# Replacements in an antibody Fv modelled against 3-dehydroquinate dehydratase

Target, 3-dehydroquinate dehydratase: MKILVLNGPNLGRLGTREPEIYGHTTHADLVALCEQTGKDLGVDVEVRQTNHEGEMIGWLHEAADDRIPVVLNAAAWTHYSVAVADACGMLTAPLVEVHISNVHKREDFRQHSYISAVASGVIVGLGVQGYPLAIRWLAER

Starting Fv: VH: QVQLQQSGAELVKPGASVKISCKASGYTFTYDEMNWVKQRPGKGLEWIGQIILYNGNTNYNGKFKGKATLTADKSSSTAYMQFSSLTSEDSAVYFCARAEIDDGSALDYWGQGTTLTVSS VL: DIQMTQTTSSLSASLGDRVSISCRASQDIDNILNWYQQKPDGTVKLLIHYASFLVSGVPSRFSGSGFGTDYSLTITNLEQEDIATYFCQQRFDYPFTFGAGTKLEIK

Backbone model:
């Protein structure tokens, strides 16, 4: 079983842990968490991140074609992209929407999600632990 | 109501250090990025860096790496920016500004600014 | 670094006019662009996020448009309170750079 974890804009820039290492490798820590969760559950987890809407849409089409379940944090596209939401609607396996923050405690524009309308479930406000929870649900269904 | 209240104006000598504070209220000080922006007269706005409050990690503009140090204290809902080895080029207004960690696209609330004057 | 260019440094217009402020990126930034207003007293507010999405509470006479490298902020029916400096900012990649600003004055 394969699960695809897709992260939208700026999620590759979660900051630097060490002063001597530049760049934004906290996405690498998230990748490691997701991959380890997959190993613990006996599933193949692949993590991708992009700031480009067209690339995200292409990945969602790939997942639809191959019947791959998706964990999606669409980041800014959550609130703005009908195109990403339409691509999510083409999926042939479940989609779990994830947000690190609780978007429902934010400004009213952040409370609207185009993705929630087509998602099988939504996890918000649990930090990065939302990702292992989504992966587990997909793996054990 | 989200508010960011910065510490007051600073007048310091070259070579000194200064620490500017930014106290947040009206929201949960955990899942944000606190950004810092420099404005010199006639020079526009420069992004200095950010601290990601969820994990304490930082991202710096390379121009300010080693000059500015960003920290936060969750218990007091306060972010800090410390400068070292100040020169006259550091005289500016400094803003803190908030963004959401997994929306990341905008600085939606700004502090009032802190004027730093470095003079002999 | 991604350069953000606002070629017009200052702009004069009359009350009720329509103005557009341009912002050009040195590369494609996929609409990850924000507009800010800085009033003469120094206060800064977010107006537009993700190139074209108006922030709640901002008057509907403000709008944003563009794609790729070319973006604009449009203000219709100019009012006295619109006297400010307007900055674009990309947040596509570090460092998150700003345009130099466009100062709007009303005659």
């Amino acid at each position: 079983m394969k699960i695809l974890v897709l992260n939208g804009p700026n999620l590759g820039r979660l900051g630097t842990r060490e002063p001597e290492i530049y760049g934004h490798t906290t996405h690498a820590d998230l990748v490691a968490l997701c991959e380890q969760t997959g190993k613990d559950l006996g599933v193949d987890v692949e993590v991708r991140q992009t700031n480009h809407e067209g690339e995200m849409i292409g990945w969602l089409h790939e997942a639809a074609d191959d019947r791959i379940p998706v964990v999606l944090n669409a980041a800014a596209w959550t609130h703005y992209s009908v195109a990403v939401a339409d691509a999510c609607g083409m999926l042939t396996a479940p989609l779990v929407e994830v947000h690190i923050s609780n978007v429902h405690k934010r400004e009213d524009f952040r409370q609207h999600s185009y993705i929630s309308a087509v998602a099988s479930g939504v996890i918000v406000g649990l930090g990065v632990q939302g990702y292992p929870l989504a992966i587990r649900w997909l793996a054990e269904r | 109501q989200v508010q960011l209240q910065q510490s007051g104006a600073e007048l310091v000598k070259p070579g000194a250090s200064v620490k500017i504070s930014c106290k947040a209220s009206g929201y949960t000080f955990t899942y944000d990025e606190m950004n810092w922006v420099k404005q010199r007269p006639g020079k526009g706005l420069e992004w200095i860096g950010q601290i990601i409050l969820y994990n304490g990690n930082t991202n710096y503009n390379g121009k300010f790496k080693g000059k500015a140090t960003l920290t936060a204290d969750k218990s007091s809902s306060t972010a800090y920016m410390q400068f070292s080895s100040l020169t006259s080029e550091d005289s500016a207004v400094y803003f803190c500004a908030r963004a959401e960690i997994d929306d990341g696209s905008a600085l939606d609330y700004w502090g009032q600014g802190t004027t730093l004057t470095v003079s002999s | 670094d991604i350069q953000m260019t606002q070629t017009t440094s200052s702009l004069s217009a009359s009350l009720g006019d329509r103005v557009s402020i341009s912002c050009r990126a040195s590369q494609d930034i996929d609409n990850i662009l924000n507009w800010y207003q800085q009033k003469p007293d120094g206060t800064v507010k977010l107006l537009i996020h993700y190139a074209s999405f108006l922030v709640s509470g901002v008057p509907s006479r403000f709008s944003g448009s563009g794609f790729g490298t070319d973006y604009s902020l449009t203000i219709t029916n100019l009012e006295q309170e619109d006297i400010a400096t307007y900055f674009c900012q990309q947040r596509f990649d570090y460092p998150f750079t700003f345009g130099a600003g466009t100062k709007l004055e009303i005659k």

The site comprised target Pro9–Leu14, Asn51–Glu53, Asn73–Tyr80, His99–Arg110 and Gly125–Val128, with some neighbours. Initially, heavy-chain carboxylates paired with target Arg106 and Arg110, while light-chain aromatics lay against target Trp77 and Tyr80. Numbering is sequential along each chain.

All structures and binding effects were computed, not measured, and may be mistaken. Each candidate was built from and compared with the incumbent, the best design up to that point.

## Candidate 1

Heavy-chain Tyr31→Phe/Thr58→Ala/Ile101→Leu with light-chain Tyr50→Arg was predicted to be harmful. No reliable pose emerged, leaving the cause unresolved. The replacements removed side chains that had hydrogen-bonded to the target's Gly125 backbone (Tyr31) and Trp77 (Tyr50), and reshaped one resting on its Leu14 and Ile100 (Ile101).

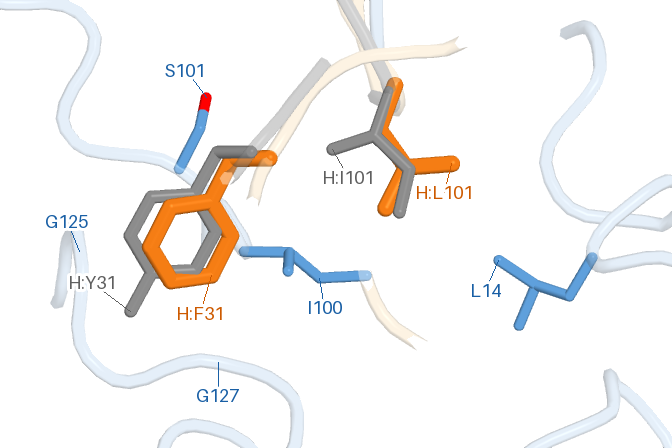
Heavy-chain Tyr31→Phe/Ile101→Leu near target Leu14, Ile100 and Gly125, with old side chains gray, new ones orange and target residues blue. Only one of the repeated predictions is pictured each time, with dashes for its possible hydrogen bonds; the description keeps to bonds found in a majority of the models.

## Candidate 2

Combining heavy-chain Ile101→Ala with light-chain His49→Thr gave a poorer predicted binder. His49, a framework residue, had hydrogen-bonded to target Tyr80 and lain against Phe109. Both replacements shortened contacting side chains and may have left gaps, although the pose was uncertain.

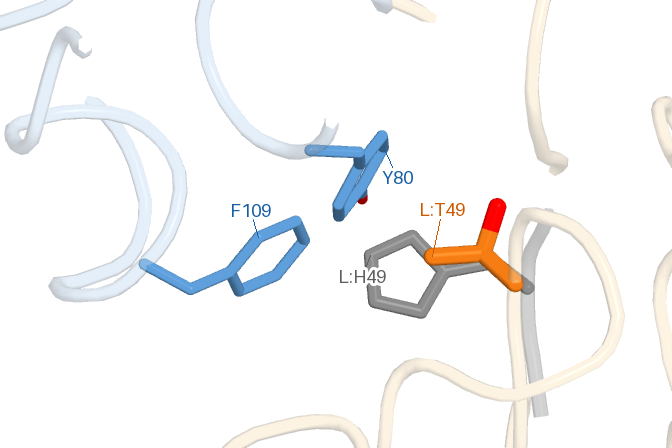
Light-chain His49→Thr beside target Tyr80 and Phe109.

## Candidate 3

Heavy-chain Tyr31→Arg/Tyr54→Phe/Gly104→Pro plus light-chain Phe92→Ile was expected to hurt greatly. Both tyrosines had hydrogen-bonded to the target backbone, at Gly125 and Val128 respectively, and Phe92 had covered target Asn51 and His52. Proline could also have strained CDR-H3, but the complex could not be modelled dependably.

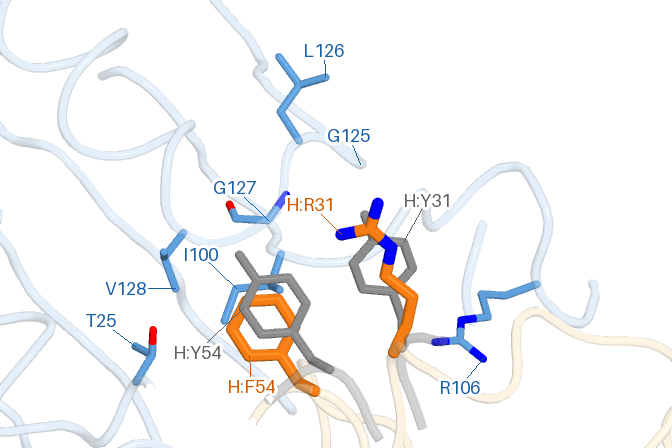
Heavy-chain Tyr31→Arg/Tyr54→Phe near target Ile100 and Gly125–Val128.

## Candidate 4

Heavy-chain Tyr54→Leu with light-chain Ile32→Arg was predicted to weaken binding. Leucine lacked the hydroxyl to bond with target Val128, and arginine put a charge where isoleucine had met the nonpolar target Pro9. Without a trustworthy pose, either explanation remained tentative.

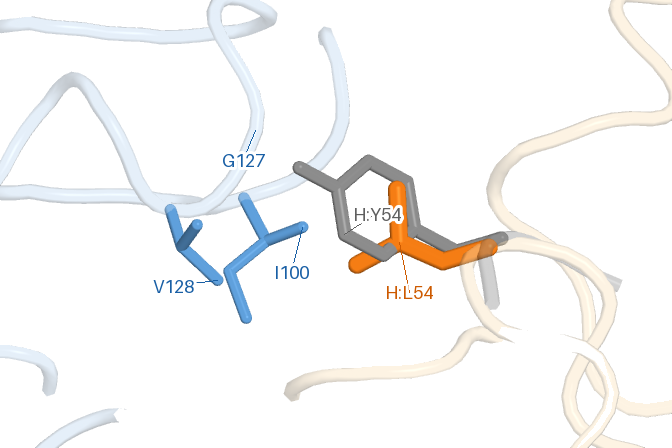
Heavy-chain Tyr54→Leu near target Ile100, Gly127 and Val128.

## Candidate 5

Light-chain Tyr94→Ile, in CDR-L3, was predicted to be beneficial and became the incumbent. Isoleucine still rested against target Arg13 but gave up the hydrogen bond to its backbone, while heavy-chain Asp102 gained one to the target Ser101 backbone. The tyrosine's bond thus seemed dispensable, though local contacts did not explain the improvement.

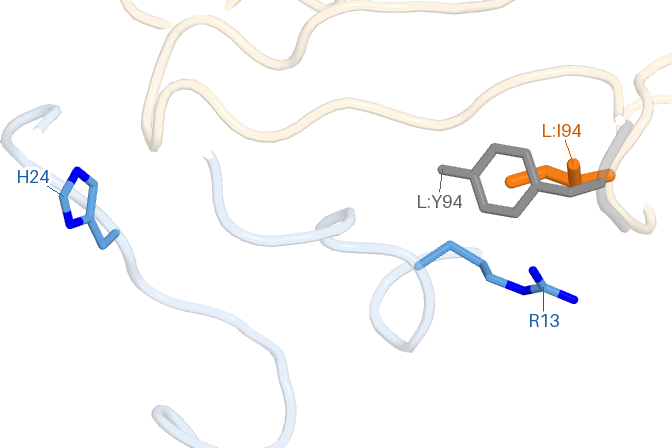
Light-chain Tyr94→Ile with target Arg13 and His24.

## Candidate 6

Heavy-chain Tyr54→Ser/Asp103→Thr/Ser105→Ala with light-chain Phe92→Pro made a much poorer predicted binder. Its placement was unresolved. Neutral threonine could not reproduce the salt bridge from Asp103 to target Arg110, and two contacting aromatic rings were removed as well, so no single cause was identifiable.

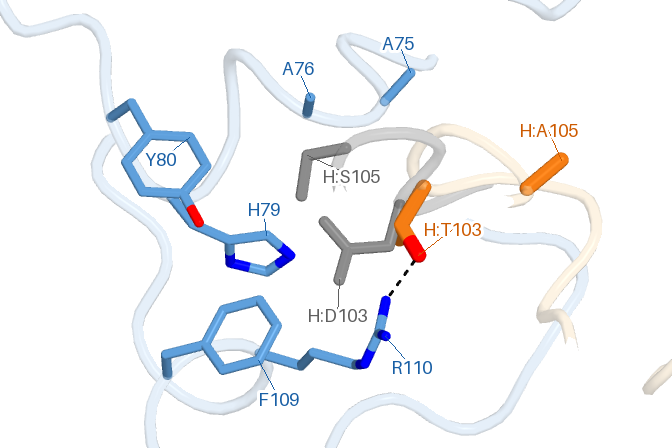
Heavy-chain Asp103→Thr/Ser105→Ala near target Ala76, Tyr80 and Arg110.

## Candidate 7

Heavy-chain Tyr27→Gln with light-chain Phe53→His/Ile94→Phe/Pro95→Leu was predicted to strengthen binding greatly, and all were carried forward. Gln27, in CDR-H1, reached target Arg106, whereas tyrosine had made no lasting contact. Phe94 extended the packing from target Arg13 to Asn10 and Gly12, His53 stayed against target Tyr80, and position 95 remained out of contact.

Heavy-chain Glu33 also gained a salt bridge to target Arg13, while heavy-chain Tyr31 and Tyr54 lost some contacts. Broader engagement of the two arginines may have outweighed these losses, but no replacement was isolated.

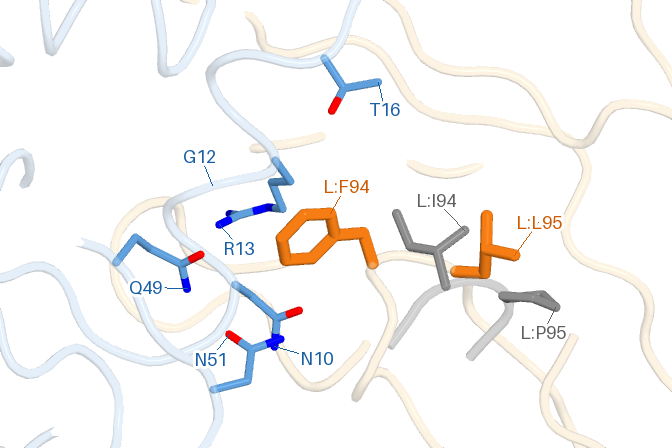
Light-chain Ile94→Phe/Pro95→Leu near target Asn10, Gly12 and Arg13.

## Candidate 8

Light-chain Leu33→Phe/Phe94→Glu was expected to help and supplied the next incumbent. Glu94 preserved the packing and added hydrogen bonds to the target backbone at Gly12 and Arg13, where a carboxylate could plausibly accept bonds from amide groups. Position 33 made no steady target contact, although an indirect contribution was possible.

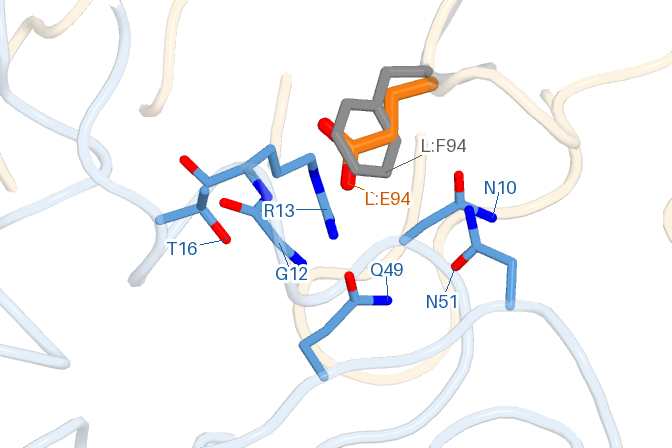
Light-chain Phe94→Glu beside target Asn10, Gly12 and Arg13.

## Candidate 9

Heavy-chain Tyr54→Ala/Glu100→Asp/Asp102→Tyr/Gly104→Ser was predicted to be strongly deleterious. Tyr54 and Gly104 had only grazed the target. By contrast, Glu100 had formed a salt bridge with target Arg106, and Asp102 had hydrogen-bonded to target Asn73, Ile100 and Ser101. A bulky ring might have disrupted that polar network, but no credible pose was available to show it.

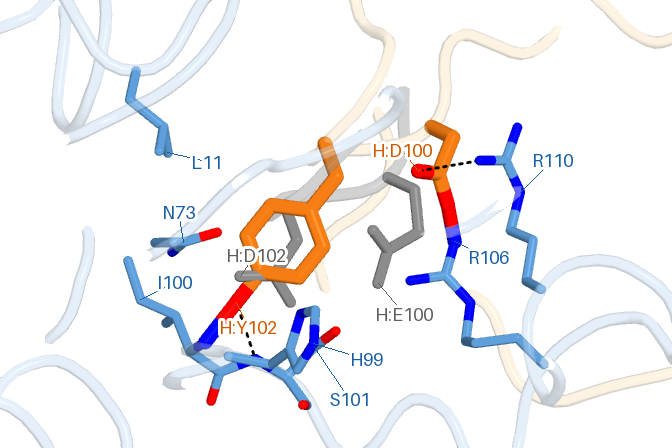
Heavy-chain Glu100→Asp/Asp102→Tyr among target Asn73, Ser101, Arg106 and Arg110.

## Candidate 10

Heavy-chain Leu53→Ile with light-chain Asn31→Lys/Ile32→Leu/Glu94→Gln yielded a better predicted binder, which became the incumbent. Gln94 kept the hydrogen bond to the target Arg13 backbone, lost that to Gly12, and bonded to Asn10 through its own backbone, suggesting that charge was unnecessary here. Leu32 retained target Pro9 but lost Asn51, while Ile53 and Lys31 had no persistent contacts. Elsewhere, the heavy-chain Tyr31 backbone gained a bond to target Arg106. Individual contributions could not be separated.

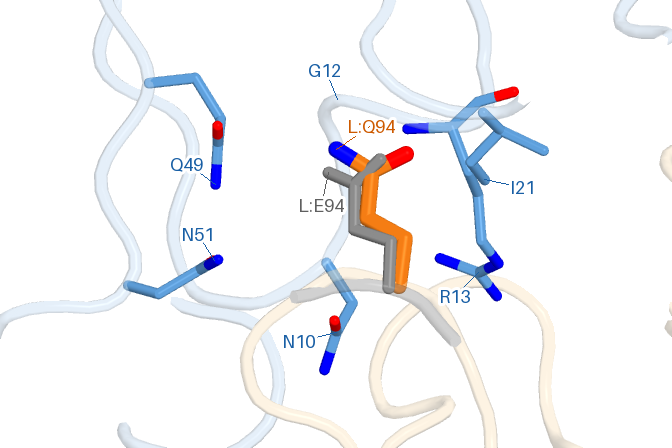
Light-chain Glu94→Gln beside target Asn10, Gly12 and Arg13.

## Candidate 11

Heavy-chain Tyr109→Lys, at the end of CDR-H3, was predicted to be deleterious. Tyrosine had packed against and hydrogen-bonded to target Glu107, which lysine scarcely reached despite its complementary charge. Heavy-chain Gln27 also lost its contacts with target Arg106 and Glu107, suggesting that the ring helped organize this patch.

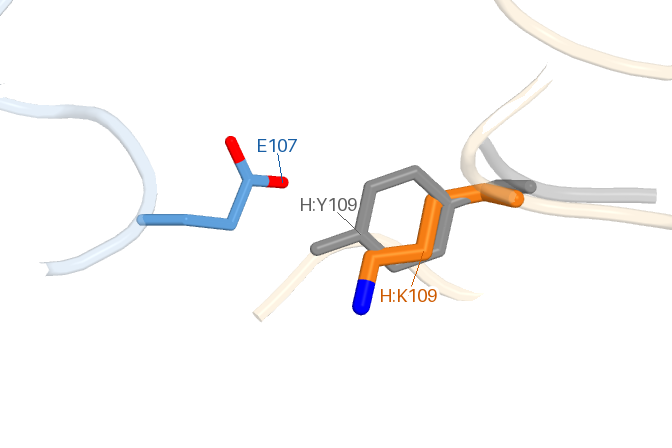
Heavy-chain Tyr109→Lys near target Glu107.

## Candidate 12

Heavy-chain Gln50→Arg/Glu100→Asp/Asp103→Glu/Tyr109→Asn was predicted to weaken binding substantially. Arg50 gained a hydrogen bond to the target Arg13 backbone but brought like charges together. Both exchanged acids kept their salt bridges, although Asp100 no longer packed against target Arg106. Asn109 nearly lost touch with target Glu107, and heavy-chain Gln27 and Thr28 lost hydrogen bonds to that loop. Repulsion and a loosened Glu107 patch were both plausible causes.

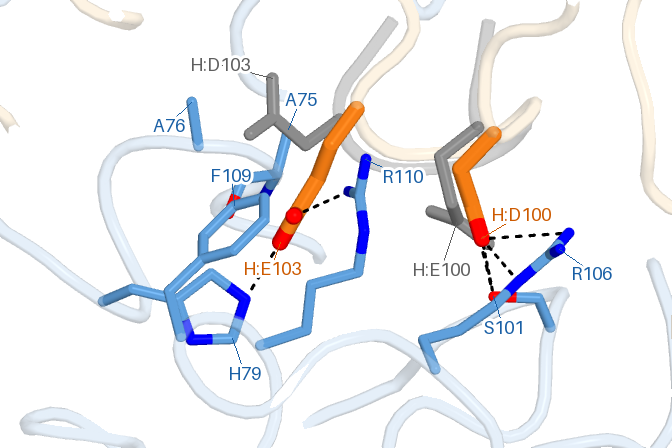
Heavy-chain Glu100→Asp/Asp103→Glu near target His79, Arg106 and Arg110.

## Candidate 13

Heavy-chain Arg98→Asp/Ile101→Leu was predicted to be very harmful. Asp98 relieved the like-charge proximity to target Arg106 and Arg110 and paired with Arg106, but forfeited the salt bridge to Glu107. Leu101 kept target Ile100 while losing Arg13, Leu14 and Ser101. Heavy-chain Gln27 and Thr28 again lost hydrogen bonds. Better local charge matching apparently could not offset these combined losses.

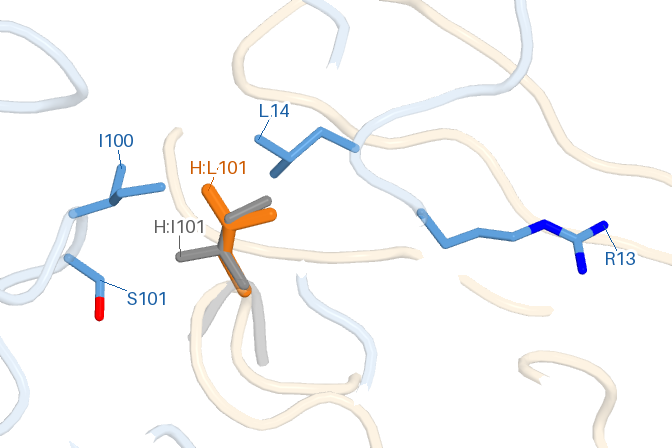
Heavy-chain Ile101→Leu among target Arg13, Leu14, Ile100 and Ser101.

## Candidate 14

Heavy-chain Tyr31→Phe/Arg98→Tyr/Tyr109→Glu with light-chain Tyr50→Arg was expected to hurt considerably. Phe31 preserved its packing but lost the backbone bond to target Arg106. Neither Tyr98 nor Glu109 held a steady contact, leaving target Glu107 without its former partners. Arg50 kept target Tyr80 but lost Trp77. The penalty probably reflected erosion of both patches.

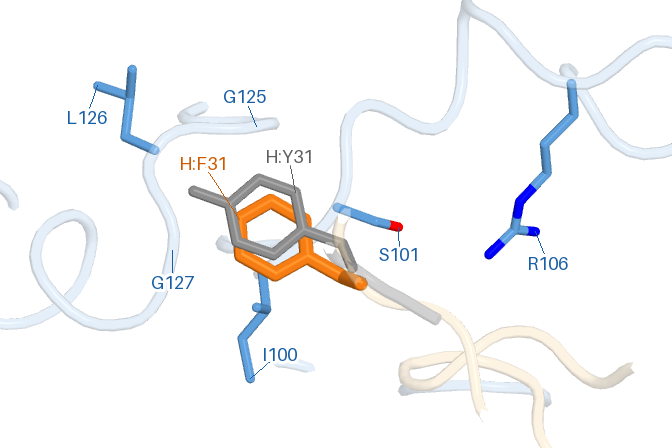
Heavy-chain Tyr31→Phe near target Ile100, Ser101, Arg106 and Gly127.

## Candidate 15

Heavy-chain Asp102→Gln produced a poorer predicted binder. Glutamine kept hydrogen bonds to target Asn73 and Ile100 and added one to His99, but lost those to Ser101 and the packing against Ile100. Bonds to target Arg13 from heavy-chain Glu100 and light-chain Gln94 also disappeared, while heavy-chain Tyr31 and Tyr54 gained backbone partners. The shorter, charged aspartate probably fitted this polar pocket better.

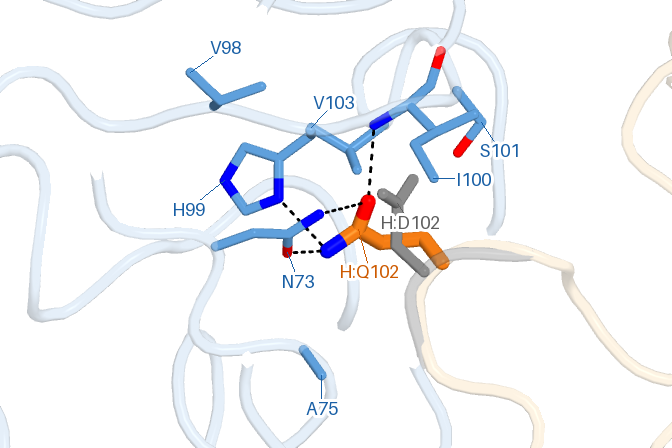
Heavy-chain Asp102→Gln among target Asn73, His99, Ile100 and Ser101.

## Final design and the target's preferences

Candidate 10 was best overall, a far better predicted binder than the starting Fv, with a confidently modelled interface. It carried heavy-chain Tyr27→Gln/Leu53→Ile and light-chain Asn31→Lys/Ile32→Leu/Leu33→Phe/Phe53→His/Tyr94→Gln/Pro95→Leu.

Final Fv: VH: QVQLQQSGAELVKPGASVKISCKASGQTFTYDEMNWVKQRPGKGLEWIGQIIIYNGNTNYNGKFKGKATLTADKSSSTAYMQFSSLTSEDSAVYFCARAEIDDGSALDYWGQGTTLTVSS VL: DIQMTQTTSSLSASLGDRVSISCRASQDIDKLFNWYQQKPDGTVKLLIHYASHLVSGVPSRFSGSGFGTDYSLTITNLEQEDIATYFCQQRFDQLFTFGAGTKLEIK

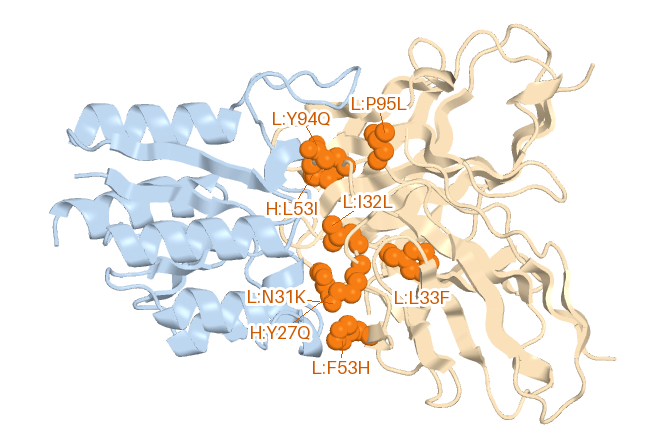
The final complex, with the target pale blue, the binder pale orange and side chains differing from the start as orange spheres.

The predictions favored an acidic heavy-chain surface: Asp32 and Glu100 at target Arg106, Asp103 and Asp108 at Arg110, and Glu33 at Arg13. Single replacements most directly supported keeping the short heavy-chain Asp102 beside target Ser101 and the aromatic heavy-chain Tyr109 against target Glu107.

Evidence from combined replacements favored heavy-chain Gln27 and Arg98 at the target's Arg106–Glu107 loop, the branched heavy-chain Ile101 against target Leu14 and Ile100, and light-chain His49, Tyr50 and Phe92 as rings facing target Tyr80, Trp77 and His52, respectively. Light-chain position 94 accepted varied side chains, with the best designs offering polar ones to the target backbone near Arg13.

The predictions argued against enlarging heavy-chain Asp102, removing the partners of target Glu107, or choosing replacements by charge alone. Less certainly, they disfavored stripping contacting aromatic rings or adding a heavy-chain arginine beside target Arg13.